The target was SH3 domain-binding glutamic acid-rich-like protein, with this sequence: MTVTLFYASVSGNQEVKKQQQRIMMVLDGCNIPYNLVDICQSNEDKELMRKLVGDSKALPPQICNGNDYCGDFKAFENAVEMETLKQFLKLQ

The starting binder was a nanobody of 116 residues: QLQLVESGGGLVQAGGSLRLSCTASGSTWYEGWFRQGPGKEREFVAYIFVDDGSTYYADSVKGRFTISRDNAKNTLYLQMNSLKSEDTAVYYCAAYGRRRTAQRVWGKGTRVTVSS

A model of the two together, with the target as the first chain:
């Protein structure tokens, strides 16, 4: 099971860009391996992200572990704050 | 296939300085340095986002190490100052390419030894 960050490589939204960078910083700082999936390069991958989230309007960043949805940036930051990141990522 | 080649490692006295380089064979957007000391797990050192130049550092190296990039040469640098014996490690360049699905690519590493 591998943590996946669905992200947008091209975004006019500075906040989305900073959210994506923050997730990467935290995962690398915790030595948690993950893959990146760029939804800007594949409509198929954008549709997959939305299917996993269960929301046809979902926007990146979104975090999954295999086929299990973990959450969006707000949920991720809450897990960091509450010190439950491994549980949030379904690594426990 | 994205490939990363590190250079610049060596033996240096405590308090000294060293600059590491990493040249990438393809387009990248997120590049960084990790290190693995004797008997330890690999740990994050620093990274840079190519698009906006944002940088981040591990607490243990803040103020002493500087990550930078020469975009024309597709080369990542790590300037290491005020070196301590605790900085002894194999240093790895790591990056994500601009492919639709990417796993992190690692260099082979360059050894840094800090002696008293």
């Amino acid at each position: 099971m591998t943590v996946t960050l669905f992200y947008a490589s091209v975004s006019g939204n500075q906040e989305v860009k900073k959210q994506q960078q923050r997730i990467m910083m935290v995962l690398d700082g915790c030595n948690i391996p993950y893959n990146l999936v760029d939804i800007c390069q594949s409509n198929e991958d954008k549709e997959l992200m939305r299917k996993l989230v269960g929301d046809s309007k979902a926007l990146p960043p979104q975090i999954c572990n295999g086929n299990d949805y973990c959450g969006d940036f707000k949920a991720f930051e809450n897990a960091v704050e509450m010190e439950t990141l491994k549980q949030f990522l379904k690594l426990q | 296939q994205l490939q990363l080649v590190e250079s610049g490692g060596g033996l240096v006295q405590a308090g000294g300085s060293l600059r590491l380089s990493c040249t990438a064979s393809g387009s990248t957007w997120y590049e960084g340095w990790f290190r693995q000391g004797p008997g330890k797990e690999r740990e994050f050192v620093a990274y840079i986002f190519v698009d906006d130049g944002s940088t981040y550092y591990a607490d243990s190296v803040k103020g002493r190490f500087t990550i930078s990039r020469d975009n024309a040469k597709n080369t990542l640098y790590l300037q290491m100052n005020s070196l301590k014996s605790e900085d002894t490690a194999v240093y790895y360049c790591a990056a994500y390419g601009r492919r639709r699905t990417a796993q992190r690519v690692w260099g082979k590493g360059t050894r840094v030894t800090v002696s008293s």

Numbering ran sequentially along each chain, with no antibody scheme. The site on the target combined a helical face bearing Q21, M24, M25 and D28, strand residues including Y7, L36 and D38, and a polar patch around Q41 and D45. All structures and effects on binding were computed, and none was measured. Each variant was compared with the best design so far, called the reference.

We began with Y30F+F49E. Binder Y30 had rested against target M24 and hydrogen-bonded to D28, while F49 had lain against target Q21 and M24. In this binder, the pair was predicted to reduce binding sharply, and the start remained the reference. No reliable pose emerged. Losing a hydroxyl or putting a charge beside a methionine could each have been costly.

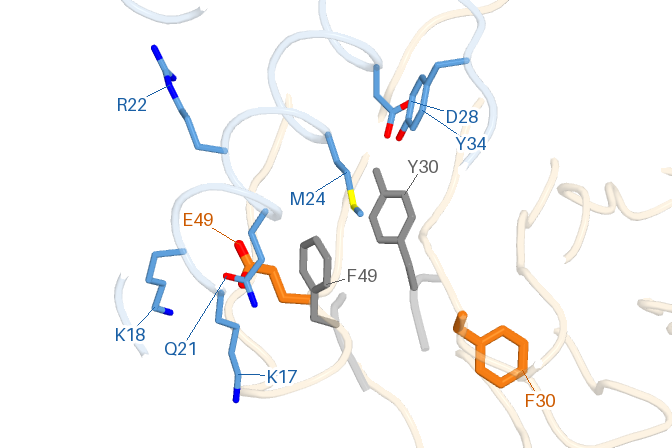
Y30F+F49E overlaid on the reference pose near target K17, K18, Q21, R22, M24, D28 and Y34, with old side chains gray, new ones orange and target residues blue. These views use one predicted model apiece and draw its polar contacts as dashes; a bond that most other predictions lack is treated as absent in the text.

The next step was W29F+R104T. Binder W29 had touched target Y7, M24 and L36, and R104 had formed a salt bridge to target D28 and a hydrogen bond to Y34. The substitutions were expected to leave the nanobody binding far less tightly, and were dropped. The complex could not be modelled with confidence, so the smaller ring and the missing charge both remained suspects.

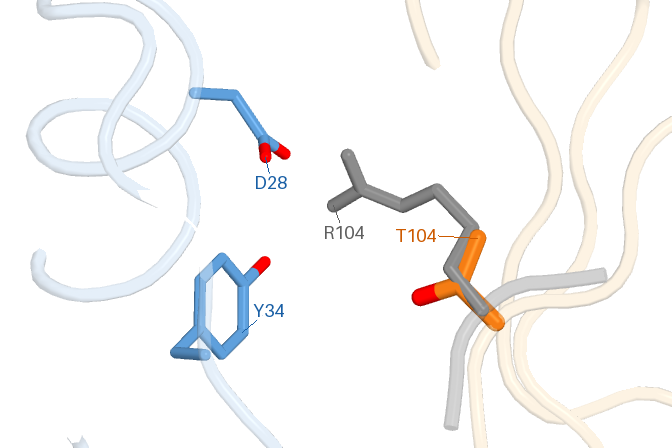
R104T overlaid on the reference pose, with target D28 and Y34.

Then the binder was changed by Y30A+Y56W. Y30 had contacted target M24 and D28, while Y56 had hydrogen-bonded to target Q21 and leaned on M25. What followed was a predicted enhancement of binding, and this became the reference.

W56 kept the hydrogen bond and spread across target Q21, R22 and M25. A30 only grazed target M24, but binder Y47 now reached M24 and bonded to D28, and binder F44 met target M25. Plausibly the larger ring covered the helix better while alanine made room for its neighbours, though neither substitution was tested alone.

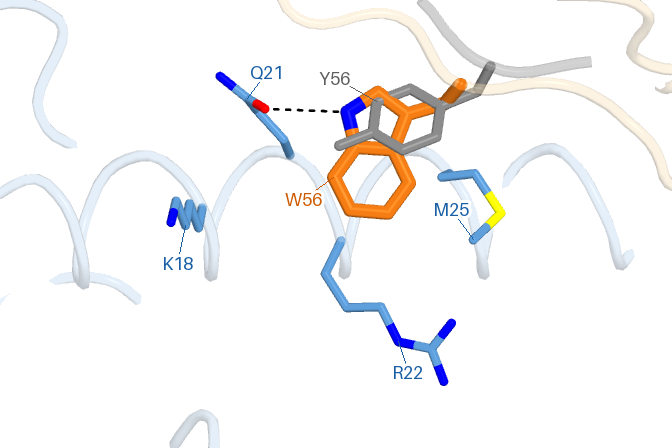
Y56W beside target K18, Q21, R22 and M25.

R100S came next. The arginine had lain along target Q41 and S42, formed a salt bridge with D45, and paired backbone to backbone with D38. In this binder, the substitution greatly reduced predicted binding and was set aside. There was no trustworthy pose to inspect, but serine presumably lacked the reach and charge to serve this acidic patch.

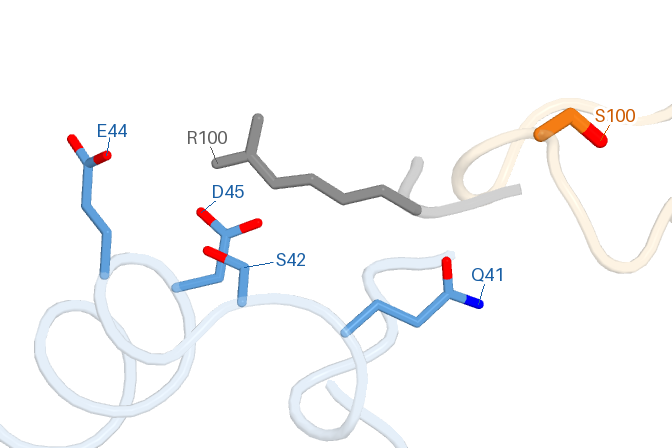
R100S overlaid on the reference pose, with target Q41, S42, E44 and D45.

W29Y replaced a ring that had sat against target Y7, M24 and L36 and, in this reference, hydrogen-bonded to Y7. By prediction, it left the nanobody binding more tightly, and it was carried forward. Tyrosine touched the same residues without that hydrogen bond. Elsewhere, binder R99 gained a backbone hydrogen bond to target Q41, and R100 a salt bridge to target E44. The smaller ring may have let the binder settle more comfortably.

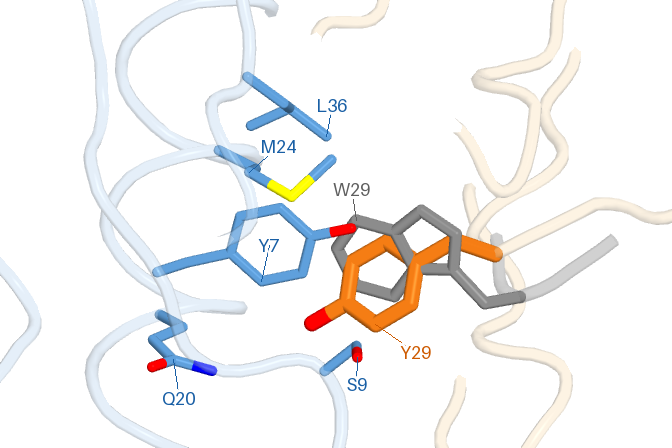
W29Y among target Y7, S9, Q20, M24 and L36.

The following change was D51N+W56T. Binder D51 had only brushed target S9, whereas W56 had covered target Q21, R22 and M25. The computed result was a severe impairment of binding, and the reference stood. N51 remained marginal, while T56 retained only the contact with target M25. Lost coverage of the helix seemed the likelier cause, although the pair did not isolate it.

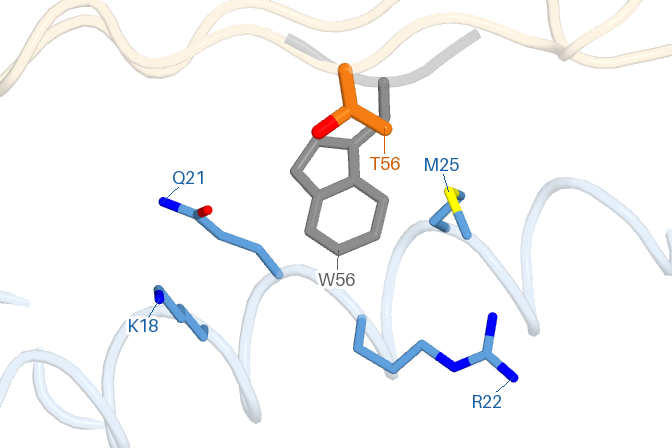
W56T beside target K18, Q21, R22 and M25.

With F49L+A102I, the step altered a ring lying on target Q21 and M24 and an alanine whose backbone had paired with that of target L36. In this binder, the combination was predicted to weaken binding greatly, and it was discarded. No dependable pose resulted. Leucine may have fitted the helix poorly, or the branched isoleucine may have crowded the backbone pairing.

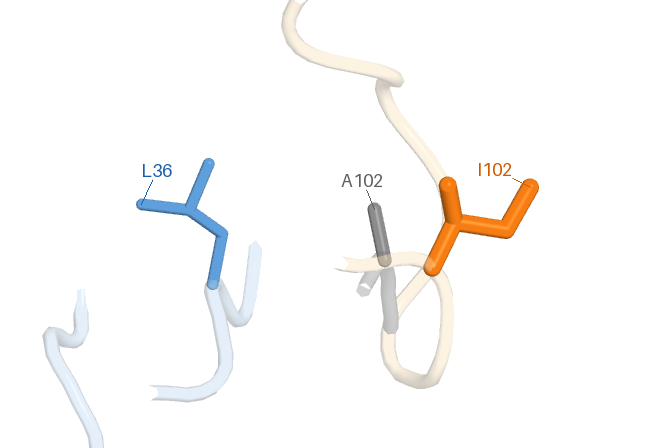
A102I beside target L36.

Next was Y29F+Y96D. Both tyrosines had touched target M24 and L36, with Y29 also meeting target Y7 and Y96 hydrogen-bonding to target Y34. The pair was expected to leave the binder holding far less tightly, so it was not kept. Its placement was uncertain. A carboxylate beside hydrophobic residues seemed unfavorable, but the lost hydroxyl at binder position 29 could also have mattered.

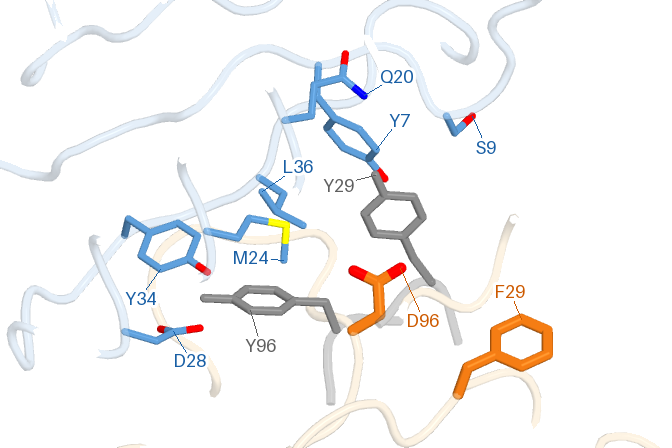
Y29F+Y96D overlaid on the reference pose, with target Y7, S9, Q20, M24, D28, Y34 and L36.

The binder was then changed by R100M. Here the arginine had hydrogen-bonded to target D38, Q41 and S42 and formed salt bridges with E44 and D45. What followed was impaired binding in the prediction, and arginine stayed. Methionine merely rested on target S42, and binder R99 lost its backbone bond to target Q41. A long but neutral side chain apparently could not sustain this polar network.

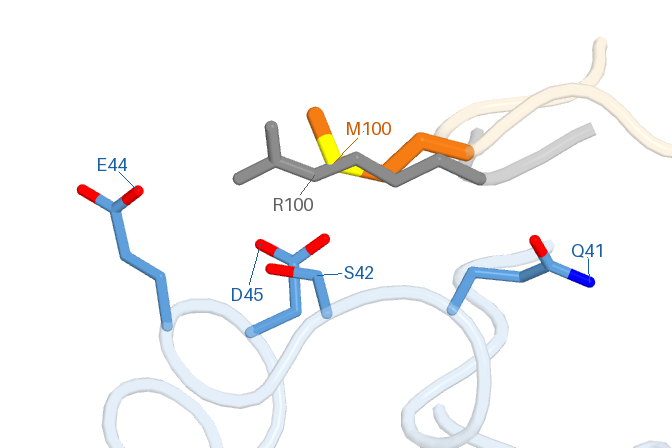
R100M near target Q41, S42, E44 and D45.

Q103R replaced a glutamine that had leaned on target N35. In this binder, it did not appreciably alter predicted binding, and the reference was retained. Arginine lay against the same residue and formed no salt bridge, which suggested that the added charge had little to do there.

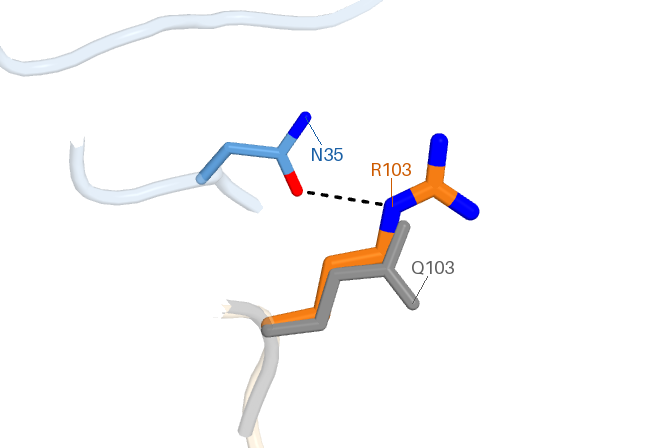
Q103R beside target N35.

D52L removed an aspartate that had hydrogen-bonded to target Q21. As modelled, this left the nanobody binding much less tightly, and it went no further. Leucine touched target K17 instead, and the backbone bond from binder R99 to target Q41 disappeared. A hydrophobic contact seemed a poor exchange for a hydrogen-bond acceptor on this polar, lysine-bearing stretch.

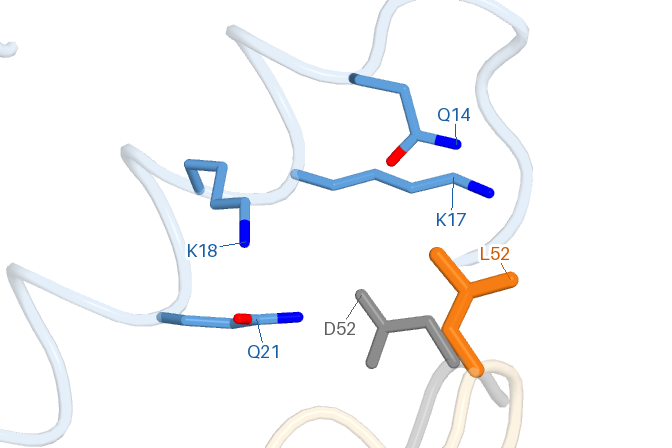
D52L near target Q14, K17, K18 and Q21.

Another step introduced Y29L+R99G. Y29 had contacted target Y7, M24 and L36, and R99 had made a backbone hydrogen bond to target Q41. The predicted consequence was weaker binding, and the pair was dropped. G99 preserved its bond, but L29 reached only target Y7, and binder W56 lost its hold on target Q21. Leucine may have filled the aromatic ring's space incompletely, though glycine's share was unresolved.

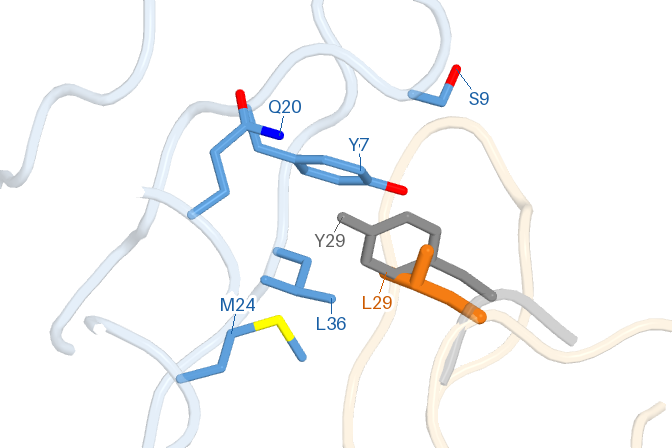
Y29L among target Y7, S9, Q20, M24 and L36.

We then came to S54G+R98G. Binder S54 had hydrogen-bonded to target K18, while R98 had scarcely met target Q41. In this binder, the two glycines cut predicted binding sharply and were not adopted. No convincing pose was obtained. Such modest contacts hardly explained so large a loss, and greater loop flexibility was only one possibility.

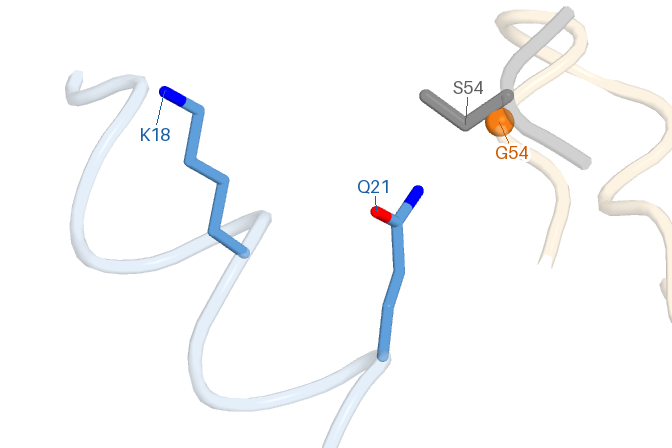
S54G beside target K18 and Q21.

Y96M+R100K replaced the tyrosine lying on target M24, Y34 and L36 and the arginine bridging to target E44 and D45. The pair was expected to leave the nanobody binding about as tightly, and the reference did not change.

M96 still touched target Y34 and L36. K100 kept the backbone bonds to target D38 and Q41 without the salt bridges, and binder R104 regained a hydrogen bond to target Y34. Those salt bridges therefore appeared dispensable in this combination, where a long, positive side chain remained and the backbone pairing survived.

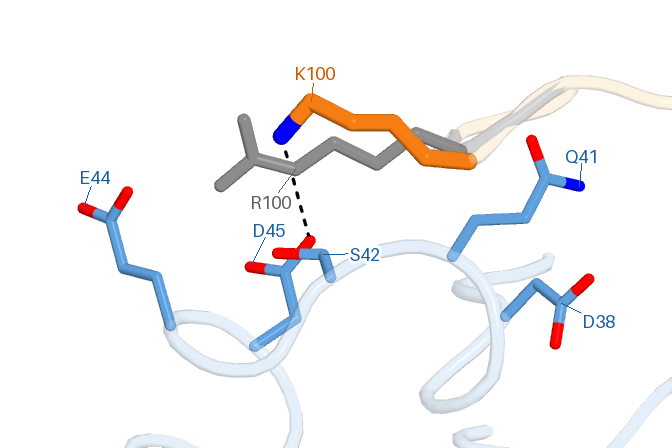
R100K near target D38, Q41, S42, E44 and D45.

The binder was next changed by R99G+Q103R. R99 had made its backbone bond to target Q41, and Q103 had rested on target N35. What followed was enhanced binding in the prediction, and this became the reference.

Both new residues made only glancing contact, but binder Y96 gained a hydrogen bond to target D28, and F44 shifted from target D28 to G29. R100 settled against target Q41 while losing its bonds to S42 and E44. Since Q103R alone had been neutral, glycine probably contributed, perhaps by letting the loop adjust, either by itself or together with the new arginine.

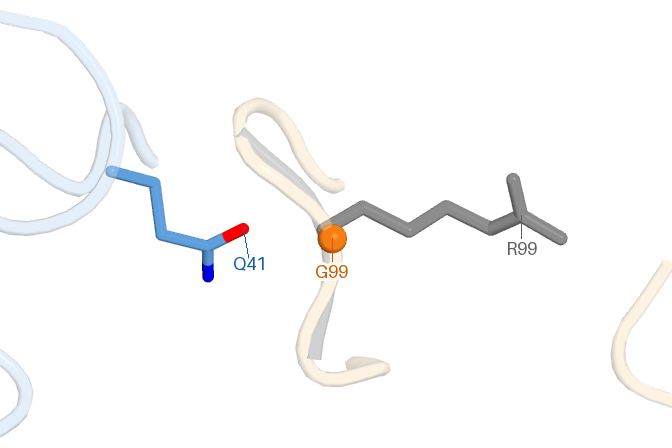
R99G beside target Q41.

F49L+Y96D altered two aromatic residues. F49 had covered target Q21 and M24, while Y96 had touched target M24 and L36 and hydrogen-bonded to D28 and Y34. In this binder, the pair was predicted to reduce binding drastically, and it was set aside. The pose was unresolved. Stripping two rings from around target M24 was a plausible cause, although neither substitution had been examined singly.

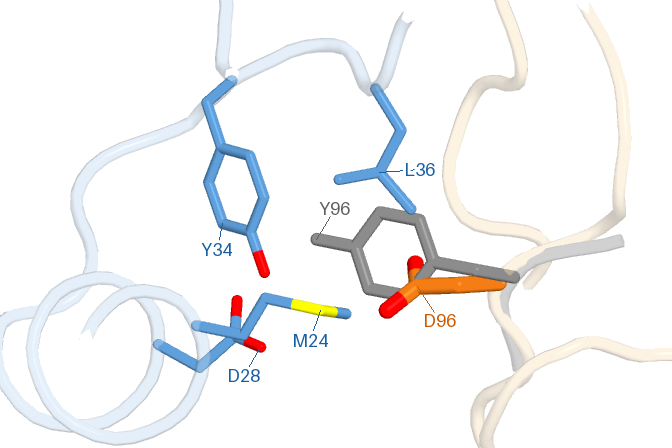
Y96D overlaid on the reference pose, with target M24, D28, Y34 and L36.

D52P returned to the aspartate that had hydrogen-bonded to target Q21. By prediction, it left the nanobody binding far less tightly, so aspartate stayed. Proline hardly reached that glutamine. Like leucine, it offered no side-chain acceptor, and it may also have strained the loop.

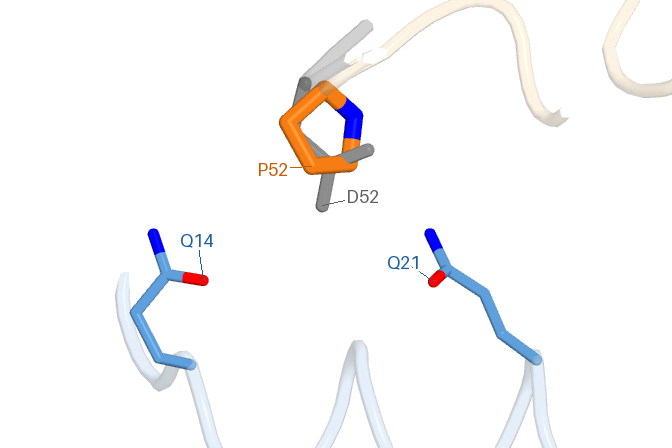
D52P near target Q14 and Q21.

The binder was also changed by Y29W, at a tyrosine that now lay against target Y7 and M24. The computed result was a large impairment of binding, and tyrosine was kept. Tryptophan additionally reached target L36, and binder T101 met target V37, but binder Y96 lost its hydrogen bond to target D28. The bulkier ring may have disturbed its neighbours, though the contacts did not fully explain the size of the loss.

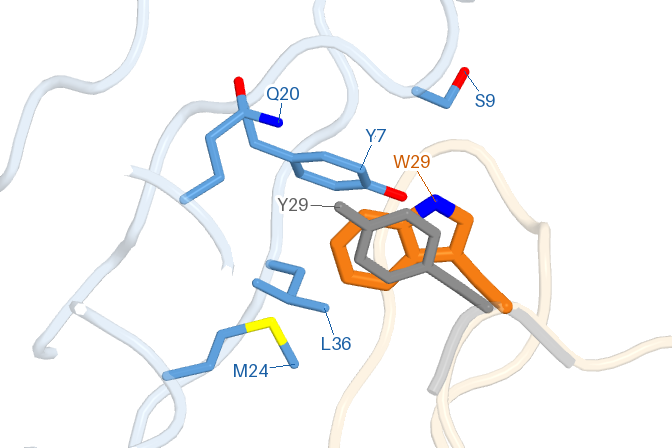
Y29W among target Y7, S9, Q20, M24 and L36.

The best design overall carried W29Y+Y30A+Y56W+R99G+Q103R. It ranked far above the start in predicted binding, with a confidently modelled interface, and had this sequence: QLQLVESGGGLVQAGGSLRLSCTASGSTYAEGWFRQGPGKEREFVAYIFVDDGSTWYADSVKGRFTISRDNAKNTLYLQMNSLKSEDTAVYYCAAYGRGRTARRVWGKGTRVTVSS

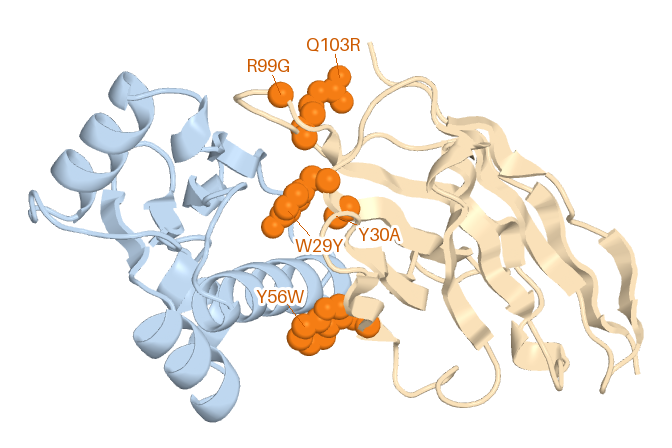
The whole final complex, with the target pale blue, the binder pale orange and side chains differing from the start as orange spheres.

So what did this target want from a binder? The predictions favored aromatic cover over target M24, M25 and their surroundings. On the binder, that meant tyrosine in preference to tryptophan at 29, tryptophan at 56 together with alanine at 30, and retention of F49 and Y96, although methionine at 96 was tolerated alongside K100. Around this core they favored polar partners: binder D52 for target Q21, and binder Y47, Y96 and R104 for target D28.

Along the target's strand, they favored backbone pairing through binder positions 100 and 102, with a long, positive side chain at 100, while 99 could be glycine. They disfavored leucine or proline at 52 and serine or methionine at 100. With less certainty about individual blame, they also argued against acids at 49 or 96, leucine at 29 or 49, a small residue at 56, and glycines at both 54 and 98.